# A helical minibinder against a Flammeovirga PPM-type phosphatase domain

The target is a PPM-type phosphatase domain-containing protein from Flammeovirga, and the sequence used here may be a single domain of it.

Target sequence: MEKIKIDIGGYTRPIAGEKKNGDAIFIHQQEDICFFAVIDGIGHGAPAFEISQKIKAFISQNFHTDISRLIQETHQHMLGSEGAALGIGTILHNTLYFGSLGNITCRVINDGNVTLLSTDGLLGVRGRTAKVSSRNLHDEDVILMYSDGVDSSFANEKFKNYHLFSSEILAKKIIKQWGSIFDDASLIAVKIRK

Starting binder, 89 residues: SEEYVDRLERASRVILLAGGVSSDRISRAVAVALKRWAARLAARLAAETGDPRAAEREARRRADEMQRRVLRVIDETEEEIDARRRALQ

The two are predicted to dock like this:
């Protein structure tokens, strides 16, 4: 069986002027599963932090590979809250799966640039069945999943040396330069080698 | 304004060259300053246009662009400091 090599890392930081981060990230990597999530609690500061940490705790205790069902379960758990955006990615064998509720972006970059579909909504407030996208992975694919605090125009720049950095360093570099001062900002990077 | 961002660039460079304050601390202070500047600009634009949401979007856009400029100056200044230290060793 051909093995794919996965380098996964993330970075997250709060809105300027706040110590508590309204975003959260979760990464779990085992032999057969790579699971990762970006959580964007509505607002900023302590209230958003409480929302994002409650979601992170729920996901860490309950995650599984049925992304649409997990998003629905998390939505039910968070009913009555101010809400959040949630994006979930999994890699199973050679296939990336992505689903979201709210403004979480997932892109796959290699020679070209593909953005996977998101589902409009607000977790815990206005739920919808999340559509799950899938994509076969190729050597040197870079997957980027991030909250709306990251300016997507970073991908228009000649930021072409993705192969030079670990996924964690790449996430930090993107957030440092392209994270908005008006929002919490989070990014998970996943680099694929075959 | 252009004058405001030029002042932030210059102040950031001077403070870094003087030492004693990390680039991370300067970057955070710049972000806070630009956030306040954006709030003032948004209020002015809203009064002029009557569209407070568009005014806020524009002020934030400008502030994020200004931040990227100042961060570039900070990075360049750190490179100068590192090069000077290497030359002295």
């Amino acid at each position: 069986m051909e093995k794919i090599k996965i380098d996964i890392g993330g970075y997250t930081r709060p809105i300027a002027g706040e110590k508590k981060n309204g975003d959260a990230i979760f990464i779990h990597q085992q032999e057969d599963i790579c699971f990762f999530a970006v959580i964007d609690g509505i607002g900023h500061g302590a209230p958003a932090f409480e929302i994002s940490q409650k979601i992170k705790a729920f996901i860490s205790q309950n995650f599984h590979t049925d992304i649409s069902r997990l998003i629905q379960e998390t939505h039910q758990h968070m009913l009555g809250s101010e809400g959040a955006a949630l994006g979930i990615g999994t890699i199973l064998h050679n296939t990336l799966y992505f689903g979201s509720l709210g403004n979480i972006t997932c892109r796959v970059i290699n020679d070209g640039n593909v953005t996977l579909l998101s589902t409009d909504g607000l977790l815990g407030v206005r739920g919808r069945t999340a559509k799950v996208s899938s994509r076969n992975l190729h050597d040197e694919d870079v997957i980027l999943m991030y909250s709306d605090g990251v300016d997507s125009s970073f991908a228009n720049e000649k930021f072409k040396n993705y192969h030079l950095f670990s996924s964690e360093i790449l996430a930090k570099k993107i957030i440092k330069q392209w994270g908005s001062i008006f929002d919490d900002a989070s990014l998970i990077a996943v680099k694929i080698r075959k | 304004s252009e004058e405001y961002v030029d002042r932030l660039e210059r102040a950031s460079r001077v403070i870094l060259l003087a030492g004693g304050v990390s680039s991370d601390r300067i970057s955070r202070a710049v972000a806070v300053a630009l956030k306040r500047w954006a709030a003032r600009l948004a209020a002015r634009l809203a009064a002029e246009t009557g569209d407070p949401r568009a005014a806020e979007r524009e002020a934030r856009r400008r502030a994020d662009e200004m931040q990227r400029r100042v961060l570039r100056v900070i990075d360049e200044t750190e490179e100068e400091i590192d090069a000077r230290r290497r030359a002295l060793q």

The site on the target combines a helical stretch (Lys172, Lys176, Gln177, Trp178), the loop that follows it (Gly179 to Phe182), and the loop residues Ile15, Ala16, Gly17 and Asp151. The binder faces it with its second and third helices.

Every structure and verdict here is computed, and none rests on a measured affinity. Each variant is made from the best design so far, called the incumbent, and is compared with it.

## Helix 3 beside target Phe182 and Asp151

R60V replaces binder Arg60, which lies against target Phe182. The modelled interface deteriorates, and the starting design remains the incumbent. Valine still touches the ring, so no lost contact explains the result, although a short, branched side chain may cover the ring less well and generally suits a helix less.

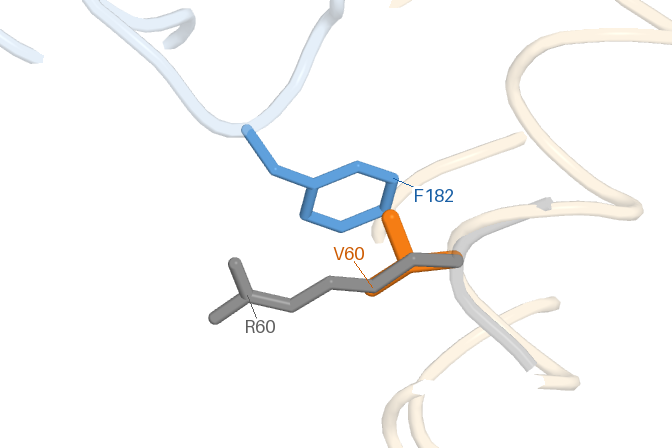
R60V beside target Phe182, with the old side chain in gray, the new one in orange and the target in blue. These views use one predicted model apiece and draw its polar contacts as dashes; the discussion ignores those that don't recur across predictions.

R68Y changes binder Arg68, which forms a salt bridge with target Asp151 and rests on Trp178. The replacement is predicted to be severely damaging and is dropped. The binder can no longer be placed reliably on the target, which suggests that an aromatic ring cannot stand in for a long, positively charged side chain.

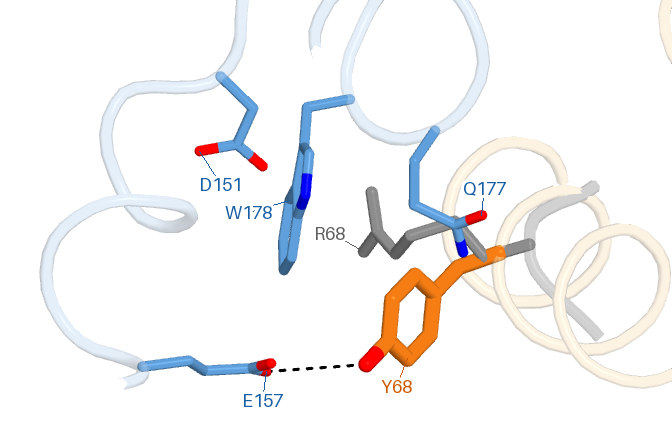
R68Y with target Asp151, Glu157, Gln177 and Trp178.

## Both helices along target Lys176 to Phe182

On helix 2, L34F replaces binder Leu34, which only grazes target Ile181. The modelled interface deteriorates sharply, so leucine stays. No dependable bound arrangement emerges. So light a contact does not explain the loss, though the larger ring might crowd the interface or the binder's own helices.

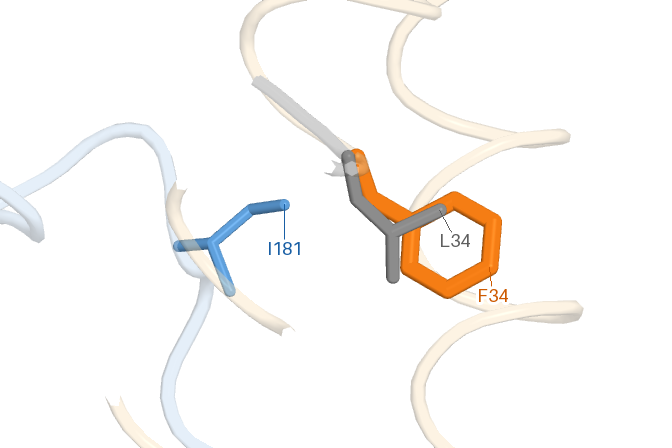
L34F laid onto the incumbent's pose, near target Ile181.

L71Q puts a polar amide in place of binder Leu71, a helix 3 residue that brushes target Lys176 and Gln177. The predicted effect is strongly damaging, and the incumbent is unchanged. The variant's position on the target is uncertain, and leucine's faint contacts do not show why.

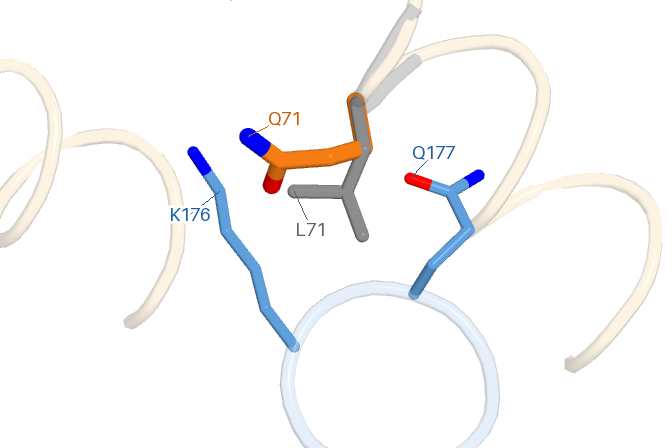
L71Q superimposed on the incumbent's pose, with target Lys176 and Gln177.

R68M gives methionine the place of binder Arg68 against target Asp151 and Trp178. This is predicted to be highly damaging and is not kept. The complex has no well-defined geometry. Methionine retains much of arginine's flexible, nonpolar reach, so the missing charged tip is the likely cause.

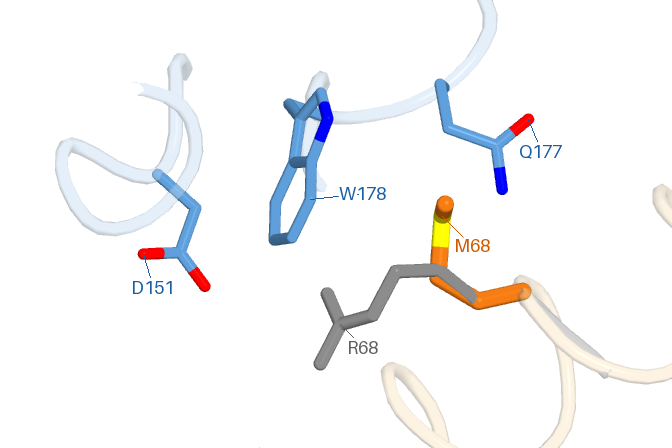
R68M laid onto the incumbent's pose, with target Asp151, Gln177 and Trp178.

A38R enlarges binder Ala38 on helix 2, whose methyl group meets target Phe182. The modelled interface deteriorates greatly, and alanine is retained. No convincing placement is found for the binder. Alanine probably lets the helix approach the ring closely, leaving too little room for arginine.

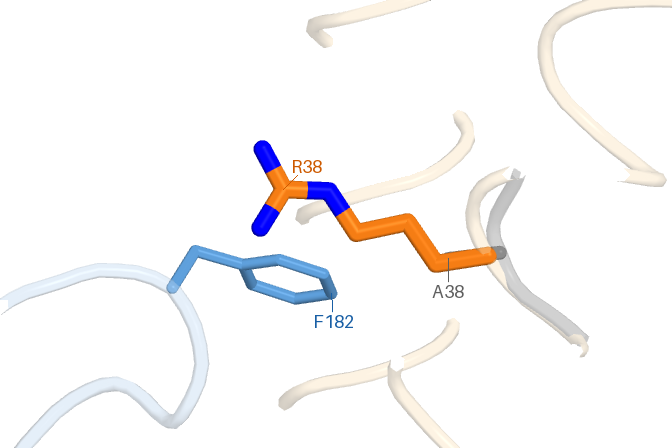
A38R overlaid on the incumbent's pose, beside target Phe182.

R68P introduces proline where binder Arg68 reaches target Asp151 and Trp178. Heavy damage is predicted, and the variant is set aside. It yields no trustworthy contacts. Proline cannot form the salt bridge and, lacking a backbone NH, may also distort helix 3.

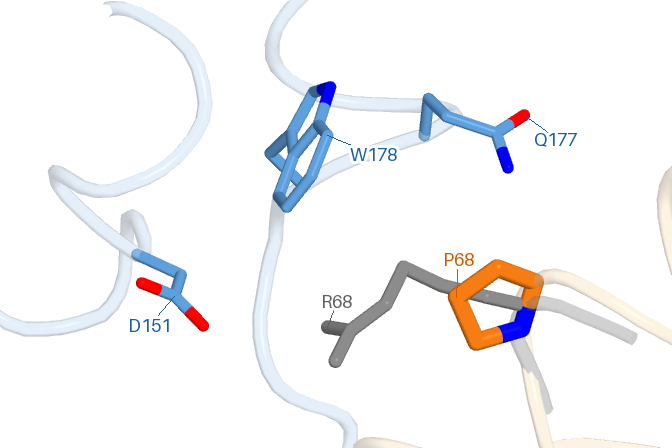
R68P superimposed on the incumbent's pose, with target Asp151, Gln177 and Trp178.

## The target loops around Ala16, Asp151 and Ile181

A31W replaces binder Ala31, which sits on helix 2 against target Ile181. The modelled interface deteriorates, leaving the incumbent in place. Trp31 contacts target Ala16 instead, while binder Leu34 settles against Ile181 and binder Lys35 loses its contact with target Phe182. The bulky indole seems to rearrange how helix 2 meets the loops, at a cost that the new contacts do not repay.

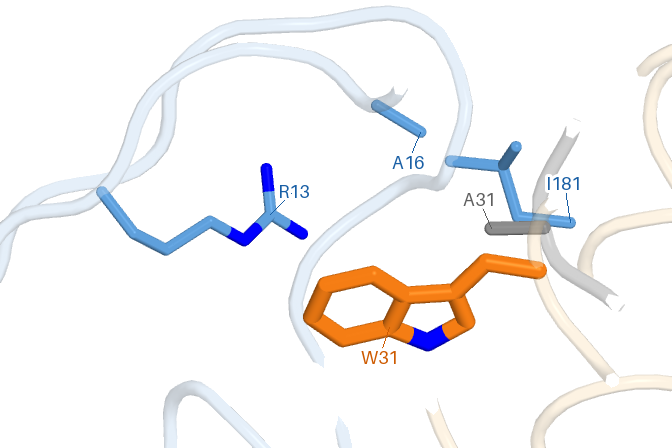
A31W with target Arg13, Ala16 and Ile181.

R68S shortens binder Arg68, the partner of target Asp151 and Trp178, to a small polar residue. It is predicted to be very damaging and is discarded. The bound position is unresolved. Serine can form hydrogen bonds, but it carries no charge and is probably too short to reach either partner.

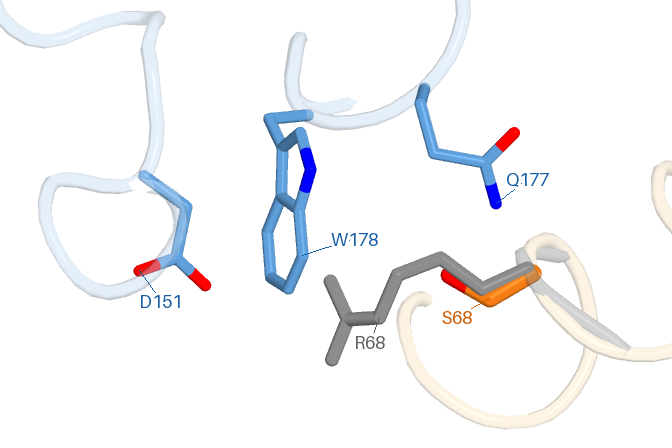
R68S laid onto the incumbent's pose, near target Asp151, Gln177 and Trp178.

With A38M, a flexible hydrophobic chain replaces the methyl group of binder Ala38 next to target Phe182. The modelled interface deteriorates steeply, so Ala38 stays. The binder has no reliable docking position. Methionine ordinarily pairs well with aromatic rings, and its failure alongside arginine points to size as the limit here.

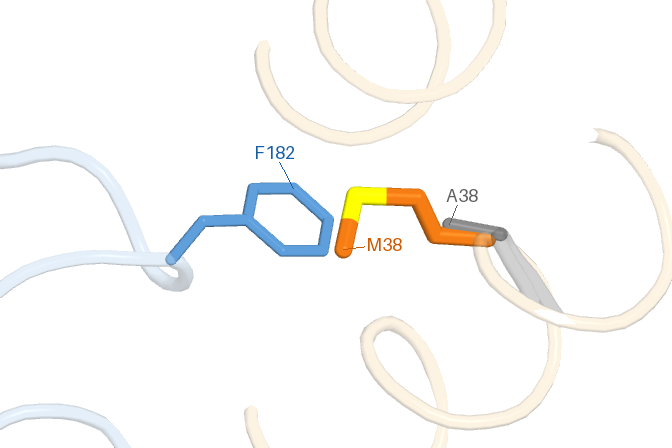
A38M overlaid on the incumbent's pose, beside target Phe182.

R28E reverses the charge of binder Arg28, a helix 2 residue with no persistent target contact. The replacement is predicted to be advantageous, and this variant becomes the incumbent. Glu28 forms a hydrogen bond to the backbone of target Gly17, and binder Lys35 gains a contact with target Ile181. A carboxylate can accept a hydrogen bond from a backbone NH, which arginine's side chain cannot, and this plausibly steadies helix 2 against the loops.

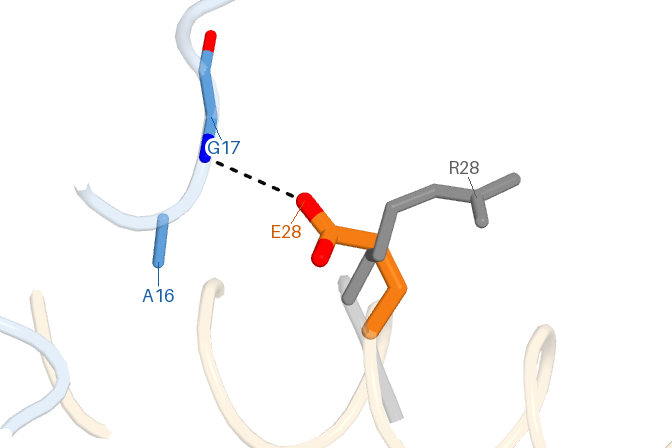
R28E beside target Ala16 and Gly17.

## Helix 3 across target Lys176, Gln177 and Ser180

D75F replaces binder Asp75, which pairs with target Lys176 in the starting design but only skims Gln177 in the incumbent. The change is predicted to be damaging and is not carried forward. Phenylalanine makes the same marginal contact with Gln177. It probably leaves a hydrophobic ring exposed while removing a negative charge near the target lysine.

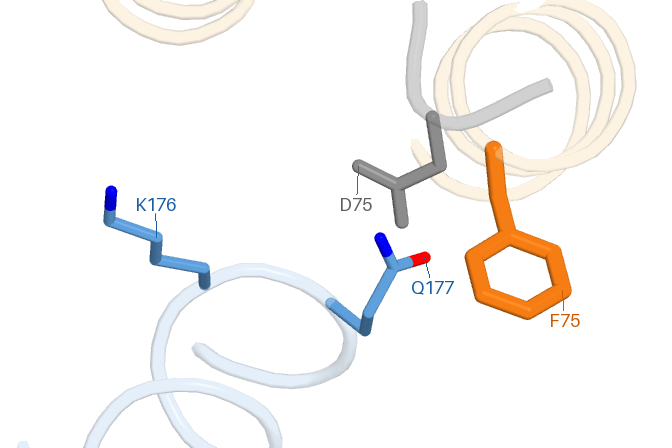
D75F with target Lys176 and Gln177.

D64N neutralizes binder Asp64, which hydrogen-bonds to target Ser180 and the backbone of Ile181 and lies against Ser180 and Phe182. The modelled interface improves, making R28E+D64N the incumbent. Asn64 keeps the same contacts, so these do not explain the gain. One possibility is that a neutral amide is cheaper to bury against this loop than a carboxylate of similar shape.

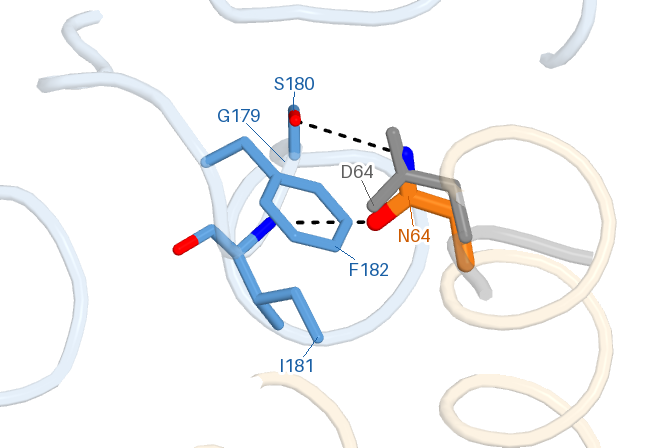
D64N with target Gly179, Ser180, Ile181 and Phe182.

L71Q is now made in the R28E+D64N incumbent, where binder Leu71 rests against target Gln177. The modelled interface improves greatly, and the replacement joins the incumbent. Gln71 lies against both Lys176 and Gln177 of the target, and binder Gln67 gains a hydrogen bond to the Lys176 backbone.

The same replacement is predicted to be strongly damaging in the starting design. The intervening changes may seat the binder so that glutamine can fit this polar edge, but no variant shows whether that takes R28E, D64N or both.

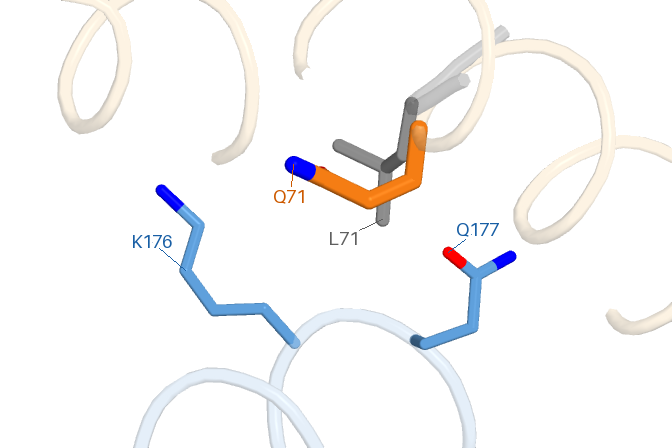
L71Q beside target Lys176 and Gln177.

R68D reverses the charge of binder Arg68, which in this incumbent forms a salt bridge with target Asp151, touches Gln177 and Trp178, and has a backbone hydrogen bond to Gln177. The predicted damage is large, and the incumbent stands. No credible bound arrangement remains. Aspartate removes both the reach and the positive charge, and it may also repel Asp151.

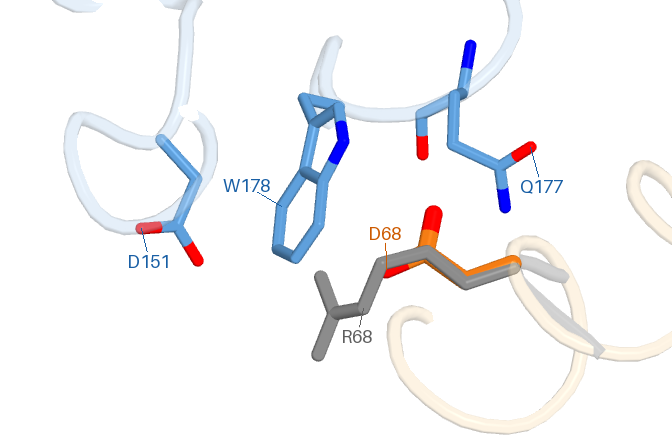
R68D laid onto the incumbent's pose, with target Asp151, Gln177 and Trp178.

## The whole interface

The best design is R28E+D64N+L71Q. It ranks far above the start, and its interface is predicted with confidence.

Final sequence: SEEYVDRLERASRVILLAGGVSSDRISEAVAVALKRWAARLAARLAAETGDPRAAEREARRRANEMQRRVQRVIDETEEEIDARRRALQ

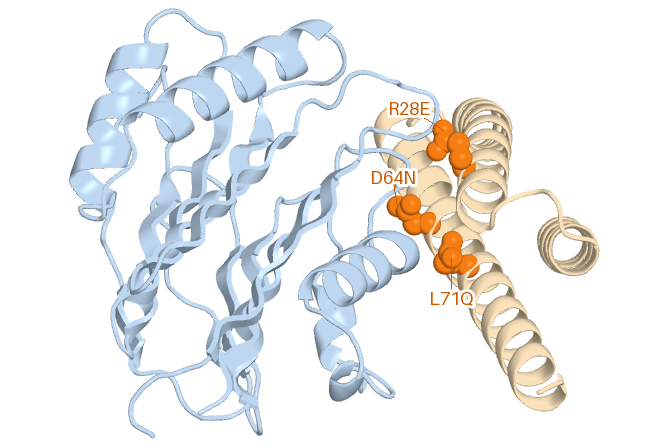
The final complex, with the target in pale blue, the binder in pale orange and the side chains that differ from the start as orange spheres.

The predictions favor a binder that fits closely around target Ile181 and Phe182. Binder Ala31, Lys35 and Gln67 meet the isoleucine, while Lys35, Ala38, Arg60, Ala63 and Asn64 surround the phenylalanine. Small side chains are preferred at binder positions 31 and 38, and arginine is preferred to valine at 60.

Around this hydrophobic centre, the favored residues are polar. Binder position 68 calls for arginine, which reaches both Asp151 and Trp178 of the target, and every alternative tried there is predicted to be severely damaging. The models also favor glutamate at 28 for the target Gly17 backbone, asparagine at 64 for the Ser180 loop and, with those two present, glutamine at 71 beside Lys176 and Gln177. Binder Asp24 forms salt bridges with target Lys172 and Lys176 in the final model, although no variant tests their value.

The predictions argue against added bulk at binder positions 31, 34 and 38, an aromatic ring at 75, and any loss of Arg68. They favor compact side chains where helix 2 approaches the target loops, with polar partners at the rim, each judged in the context of the binder that carries it.